# Substitutions in a nanobody against a HicB-like antitoxin

A tryptophan, with its broad aromatic ring, sits on a strand of our target, a HicB-like antitoxin domain-containing protein from the Parcubacteria group. The binder is a 112-residue nanobody. All structures and binding outcomes here come from computation, not measurement.

Target sequence: MVKNSKKTAAIKTQYGLFTAVFEPETDMGGYVVTAPKVQGAVSWGKNLAQAKKMIAECIEGAIEARIISEAVKEGNVRFTAGAKRIPSFA

Starting nanobody: EVQLVESGGGLVQAGGSLRLSCVASGITLVFRLMAWYRQPPGNERDWVATIVGKSTHYADSVKGRFTVSRDNAKNTLYLQMNSLEPEDTATYYCWDKTEKIWGQGTLVTVSS

Folding the sequences together gives this model.
Amino acid sequence: MVKNSKKTAAIKTQYGLFTAVFEPETDMGGYVVTAPKVQGAVSWGKNLAQAKKMIAECIEGAIEARIISEAVKEGNVRFTAGAKRIPSFA
Amino acid sequence: EVQLVESGGGLVQAGGSLRLSCVASGITLVFRLMAWYRQPPGNERDWVATIVGKSTHYADSVKGRFTVSRDNAKNTLYLQMNSLEPEDTATYYCWDKTEKIWGQGTLVTVSS
Repeated sequence: MVKNSKKTAAIKTQYGLFTAVFEPETDMGGYVVTAPKVQGAVSWGKNLAQAKKMIAECIEGAIEARIISEAVKEGNVRFTAGAKRIPSFA
Repeated sequence: EVQLVESGGGLVQAGGSLRLSCVASGITLVFRLMAWYRQPPGNERDWVATIVGKSTHYADSVKGRFTVSRDNAKNTLYLQMNSLEPEDTATYYCWDKTEKIWGQGTLVTVSS
């Protein structure tokens, strides 16, 4: 039996450093990666390098979506008719 | 054309259960990172659950009550919701990370 062990790494983003946890994905291969302190930050990469890139983008997208949502609630930002909103989520 | 179509929402009493479906067309769901999100009335869209391969991940507020699953033969993503609470009232959306698309949503209303 191949031993599955979690690995962790610090992921640099424009919003700071975040811990990411990597686990081998047994069905698809590669790694499932999460950022425990960012709810919804779940991604996947075919190898560790790709998984690091993917989780960094996922973290940034989740933070940006939260910032936009708060600005909309406060009336500081409004979406116009026909405008597209494509939030970055895990 | 890639489309995701959610269904299964409705009115349910607190403590009840619902199973939501998300049928995909134009793509196959196998080997994709798929997620469920929900948007309560007047609030931000919140992450609920993610499935990728055999791995499932849940928001703390739904752990133990909700289960995400996938039927690859039917190209359908499911969200089984048990022990529903009024705070679970929201429009539920499925999401495909690869295409970065949402479904149109299905409304779940949980009455007390």

Numbering runs sequentially along each chain, not by an antibody scheme. Substitutions are always in the binder. Each variant is built on and compared with the baseline, the best design so far. The first baseline has no reliably modelled placement on the target, so its contacts are unknown.

## Leu33→Glu

Q: Leu33 lies in CDR1. Is the Leu33→Glu variant predicted to bind more tightly or more loosely than the baseline?

A: Neither; it binds about as well in the prediction, and the baseline stays. Glu33 rests against target Ser43 and hydrogen-bonds to the backbone of target Trp44, contacts that bring no evident gain.

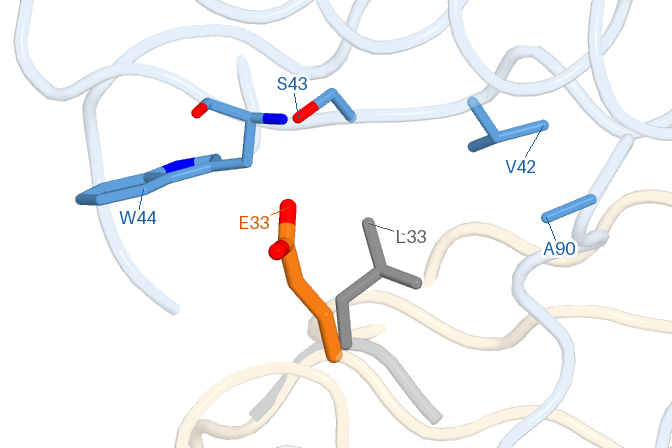
Leu33→Glu near target Val42, Ser43 and Trp44, with the old side chain gray, the new one orange and target residues blue. Here and below, any dashes link polar atoms that lie close in one sampled model; the text counts only contacts that most of the models share.

## Leu33→Arg, Thr50→Arg, Ser55→Ala, Ala59→Val

Q: Does Leu33→Arg in CDR1, with Thr50→Arg, Ser55→Ala and Ala59→Val in CDR2, enhance predicted affinity?

A: No, it is diminished. Neither design docks convincingly, so contacts cannot explain the loss.

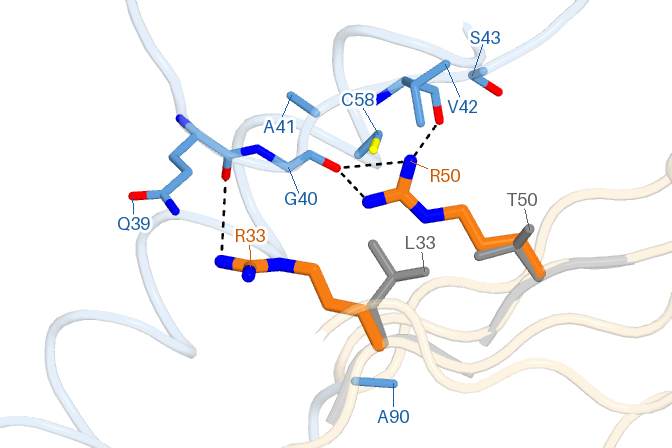
Leu33→Arg and Thr50→Arg near target Gln39, Val42 and Ser43, with the old binder overlaid on the new pose.

## Lys97→Gln

Q: If I introduce Lys97→Gln in CDR3, does predicted binding go down?

A: No, it goes up sharply, and this variant becomes the baseline. The binder now has a defined placement, with Gln97 hydrogen-bonding to the backbone of target Trp44 and lying against target Met54. A neutral amide probably suits this spot because it can pair with backbone without burying a charge.

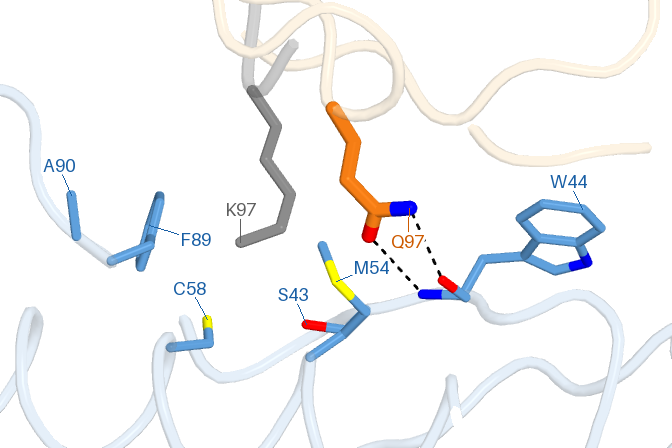
Lys97→Gln beside target Ser43, Trp44 and Met54.

## Phe31→Tyr, Leu33→Lys, Gly53→Thr, Lys54→Arg

Q: In CDR1, Phe31 contacts target Met28, and Leu33 covers target Val42, Ser43 and Trp44. In CDR2, Gly53 grazes target Glu25, Asp27 and Met28, and Lys54 leans on that Asp27. Is predicted binding preserved, improved or reduced following Phe31→Tyr, Leu33→Lys, Gly53→Thr and Lys54→Arg?

A: Greatly reduced, and the placement becomes uncertain. Charge at 33 or crowding at 53 could be responsible, but this variant cannot separate the causes.

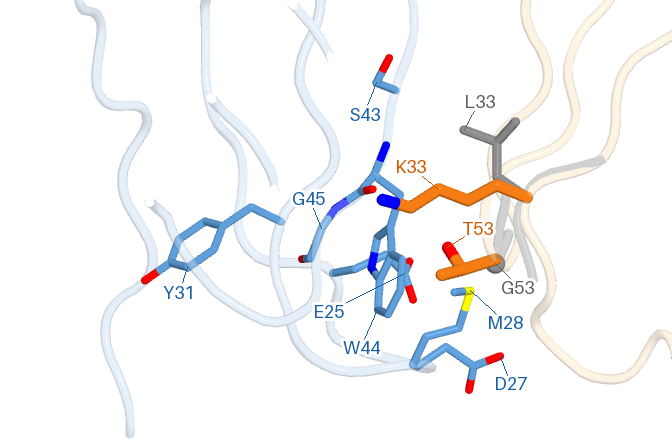
Leu33→Lys and Gly53→Thr overlaid on the baseline pose, near target Glu25, Met28 and Trp44.

## Val30→Arg

Q: Val30 in CDR1 has no consistent target contact. Evaluate Val30→Arg: a better, worse or equivalent predicted binder?

A: Better, and it becomes the baseline. Arg30 forms a salt bridge with target Asp27, probably because its long, positive side chain reaches where valine cannot. The gain comes although framework Glu44 loses its salt bridge to target Arg85.

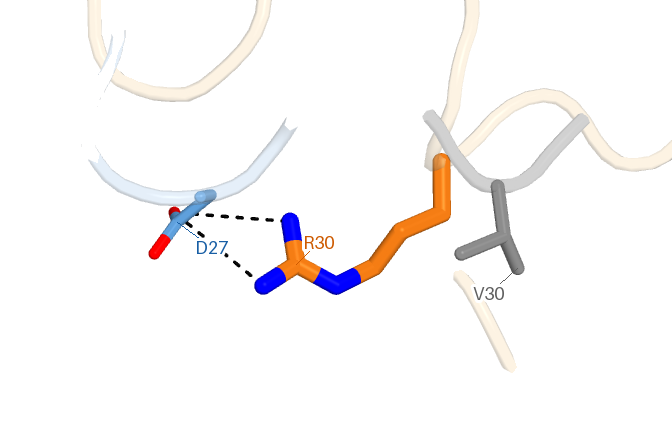
Val30→Arg beside target Asp27.

## Phe31→Arg

Q: Phe31 now only brushes target Met28. Could you tell me whether Phe31→Arg improves predicted affinity?

A: No, it drops. Arg31 lies against target Met28 and hydrogen-bonds to its backbone, but framework Asn43 loses its packing against target Ser69 and Val72. The local gain may come at the expense of the overall fit.

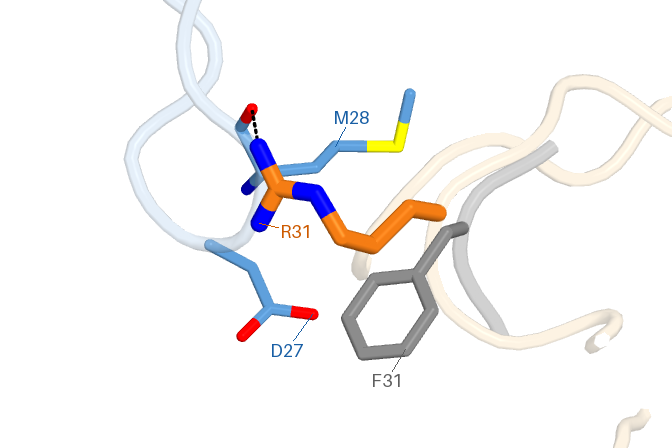
Phe31→Arg near target Asp27 and Met28.

## Lys54→Ser

Q: Lys54 makes a backbone hydrogen bond to target Glu25 and rests on target Asp27. Is Lys54→Ser expected to bind more tightly or more loosely?

A: Neither; predicted binding is similar, so the baseline stays. Ser54 only skims both residues, suggesting that the lysine's contacts contribute little.

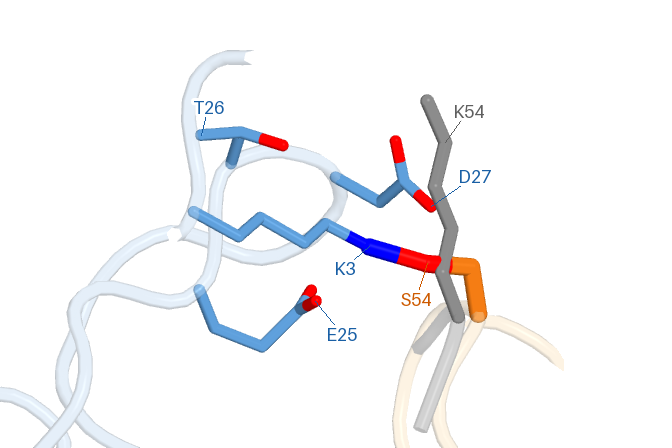
Lys54→Ser near target Glu25, Thr26 and Asp27.

## Arg30→Tyr

Q: Arg30 pairs with target Asp27. Does the Arg30→Tyr variant show enhanced affinity in the model?

A: No, it is greatly diminished. Tyr30 loses the salt bridge and just grazes target Met28, while binder Asn43 lets go of target Ser69 and Val72. Arginine outperforms both valine and tyrosine, which suggests that charge matters here more than bulk.

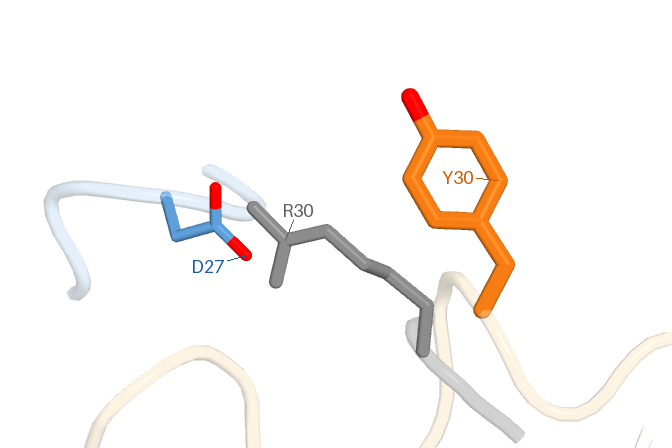
Arg30→Tyr beside target Asp27.

## Leu33→Pro

Q: Leu33 lies across target Val42, Ser43 and Trp44. If I introduce Leu33→Pro, does predicted binding go down?

A: Yes, it drops. Pro33 keeps only a faint contact with target Trp44. Binder Gln97 trades its hydrogen bond to that residue for bonds to target Val42 and Ser43, and framework contacts with target Ala65 and Ser69 weaken. Proline is probably too short and rigid to cover the strand.

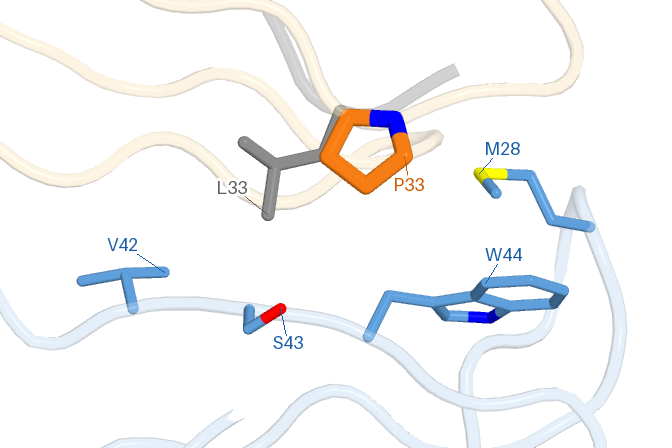
Leu33→Pro near target Val42, Ser43 and Trp44.

## Arg30→Gly, Leu33→His, His57→Ile, Ala59→Phe

Q: Arg30 pairs with target Asp27, and Leu33 covers the target's Trp44 strand. In CDR2, His57 contacts target Val42, and Ala59 brushes target Gln39. Is predicted binding preserved, improved or reduced following Arg30→Gly, Leu33→His, His57→Ile and Ala59→Phe?

A: Greatly reduced, with no dependable placement. Glycine cannot make the salt bridge, but any of the substitutions may contribute.

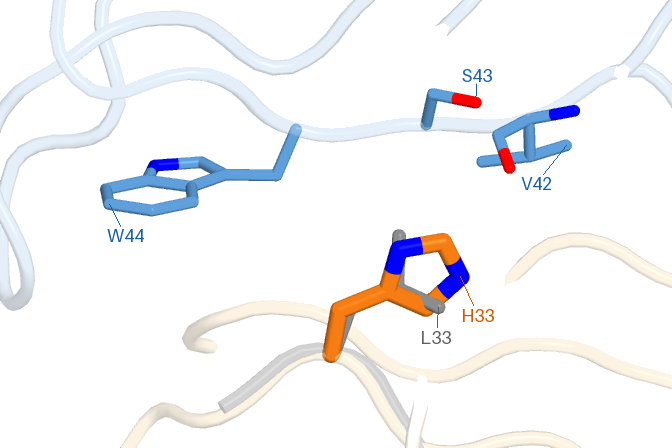
Leu33→His overlaid on the baseline pose, near target Val42, Ser43 and Trp44.

## Trp95→Arg

Q: Trp95 in CDR3 rests against target Phe89. Evaluate Trp95→Arg: a better, worse or equivalent predicted binder?

A: Worse. Arg95 finds no lasting partner. Binder His57 gains contact with target Thr34, but binder Leu33 loses target Trp44 and binder Asn43 loses target Ser69. The aromatic ring may help seat the wider interface.

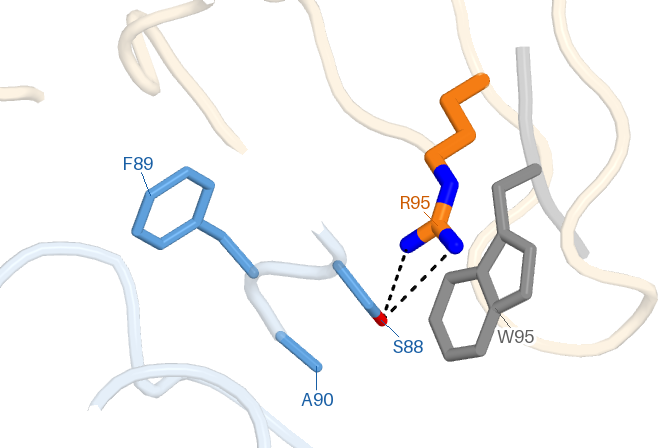
Trp95→Arg near target Ser88, Phe89 and Ala90.

## Gly53→Arg

Q: Gly53 lightly touches target Glu25, Asp27 and Met28. Could you tell me whether Gly53→Arg improves predicted affinity?

A: No, it drops steeply, and the binder no longer docks reliably. Nearby acids might seem to invite arginine, but there may be no room for a side chain, or the loop may need glycine's flexibility.

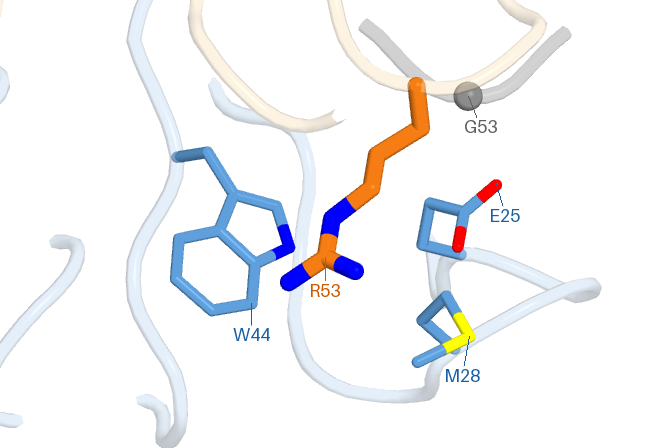
Gly53→Arg near target Glu25, Met28 and Trp44.

## Arg30→Lys, Leu33→Ile, Gly53→Met, His57→Thr

Q: Arg30 and Gly53 face the target's Asp27 region, while Leu33 and His57 both contact target Val42. With Arg30→Lys, Leu33→Ile, Gly53→Met and His57→Thr, is predicted binding tighter or looser?

A: Much looser, and the placement is unresolved. No substitution can be singled out, though threonine, arginine and methionine at 53 have each accompanied this result, consistent with a need for glycine.

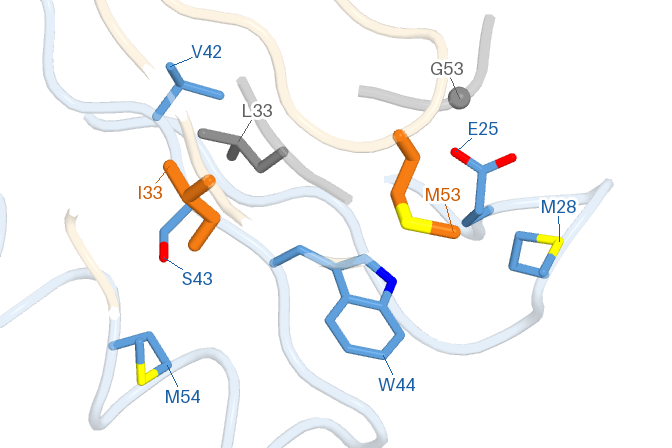
Leu33→Ile and Gly53→Met near target Glu25, Met28, Val42 and Trp44.

## Lys54→Met

Q: Lys54 touches target Asp27 and makes a backbone hydrogen bond to target Glu25. Does Lys54→Met enhance predicted affinity?

A: No, it is comparable, and the baseline stays. Met54 keeps both contacts, and binder Trp102 picks up target Ile86. As with serine, the positive charge appears dispensable.

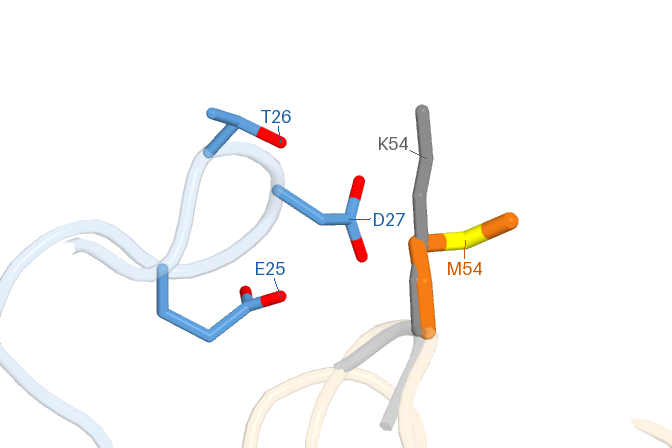
Lys54→Met near target Glu25, Thr26 and Asp27.

## His57→Ile

Q: His57 sits against target Val42. If I introduce His57→Ile alone, does predicted binding go down?

A: Yes, it drops sharply. Ile57 still touches target Val42, binder Trp47 joins it, and binder Ser55 hydrogen-bonds to target Glu25. However, binder Asn43 loses target Ser69 and Val72. A branched side chain may seat the binder differently from a flat ring.

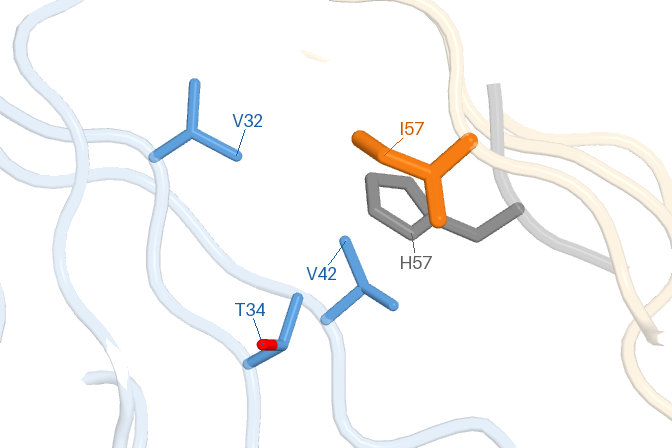
His57→Ile near target Val32, Thr34 and Val42.

## Val52→Pro

Q: Val52 in CDR2 nestles among target Met28, Val32 and Trp44. Is predicted binding preserved, improved or reduced following Val52→Pro?

A: Preserved, and the baseline stays. Pro52 keeps only target Val32, and binder Lys54 loses its backbone bond to target Glu25. The contacts do not explain why these losses cost so little.

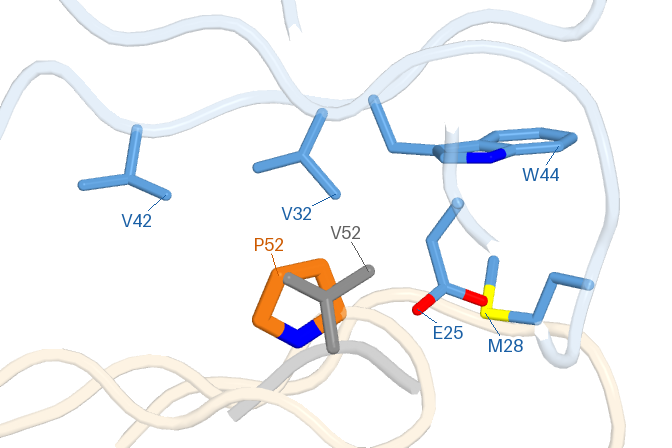
Val52→Pro near target Met28, Val32 and Trp44.

## Tyr58→Pro

Q: Tyr58 in CDR2 has no regular target partner. Evaluate Tyr58→Pro: a better, worse or equivalent predicted binder?

A: Worse. Pro58 has no partner either. Binder Gln97 gains a hydrogen bond to target Ser43, but binder Asn43 loses target Ser69 and Val72. Proline may distort the binder's own backbone, harming the fit indirectly.

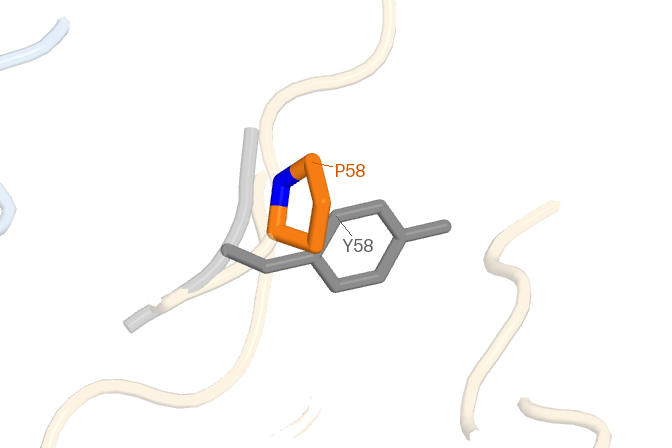
Tyr58→Pro, with no target residue close enough to draw.

## Thr28→Asp, Phe31→Arg, Ser55→Lys, His57→Phe

Q: Thr28 in CDR1 has no stable target contact. Phe31 grazes target Met28, Ser55 grazes target Val32, and His57 contacts target Val42. Could you tell me whether Thr28→Asp, Phe31→Arg, Ser55→Lys and His57→Phe together improve predicted affinity?

A: Yes, it improves, and this variant becomes the baseline. Lys55 forms a salt bridge with target Glu23, and Phe57 spreads across target Val32, Thr34 and Val42. Asp28 stays free, Arg31 only brushes target Met28, and binder Lys54 loses target Glu25 and Asp27. The new charge pair and broader ring contact are plausible causes, but neither is tested alone. Arg31 is carried along despite its earlier predicted cost.

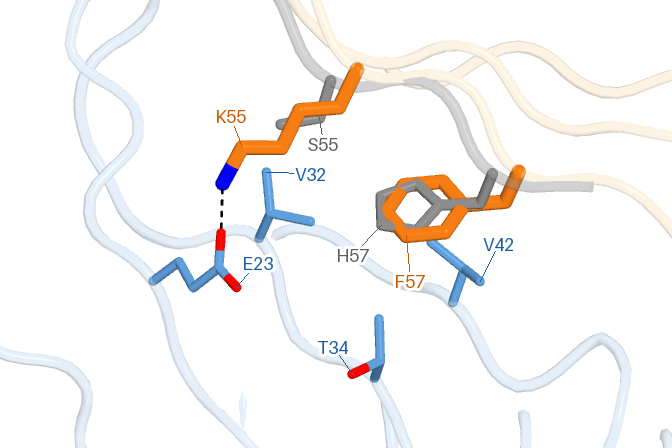
His57→Phe and Ser55→Lys near target Glu23, Val32, Thr34 and Val42.

## The resulting design

The best design carries Thr28→Asp, Val30→Arg, Phe31→Arg, Ser55→Lys, His57→Phe and Lys97→Gln. It has a confidently modelled interface and is predicted to bind far better than the start.

Final sequence: EVQLVESGGGLVQAGGSLRLSCVASGIDLRRRLMAWYRQPPGNERDWVATIVGKKTFYADSVKGRFTVSRDNAKNTLYLQMNSLEPEDTATYYCWDQTEKIWGQGTLVTVSS

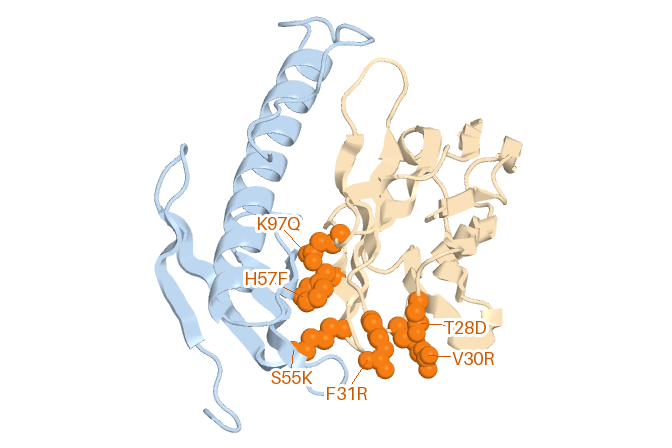
The whole final complex, with the target pale blue, the binder pale orange and side chains that differ from the start as orange spheres.

## What this target wants from a binder

The predictions favor covering the target's strands around Val42 and Trp44. Binder Gln97 supplies a neutral backbone partner, Leu33 supplies nonpolar packing, and Thr50 and Val52 lie alongside. A flat ring seems to suit binder position 57, and Trp95 does better than arginine.

They also favor selectively placed positive charge. Binder Arg30 helps when introduced opposite target Asp27, although that pair is not among the final model's main contacts. There, binder Lys55 pairs with target Glu23 and binder Lys100 with target Glu57. Binder position 54 tolerates serine or methionine, and 52 tolerates proline.

The framework contributes too. Binder Asn43 holds target Ser69 and Val72, contacts that weaken in several poorer variants. Binder Glu44 and Arg45 meet target Arg85, and binder Trp47 and Asp60 meet target Gln39.

In the binder, the predictions favor keeping Gly53 and avoiding proline at 33 or 58, tyrosine at 30, isoleucine at 57, and arginine at 95 or as a lone change at 31.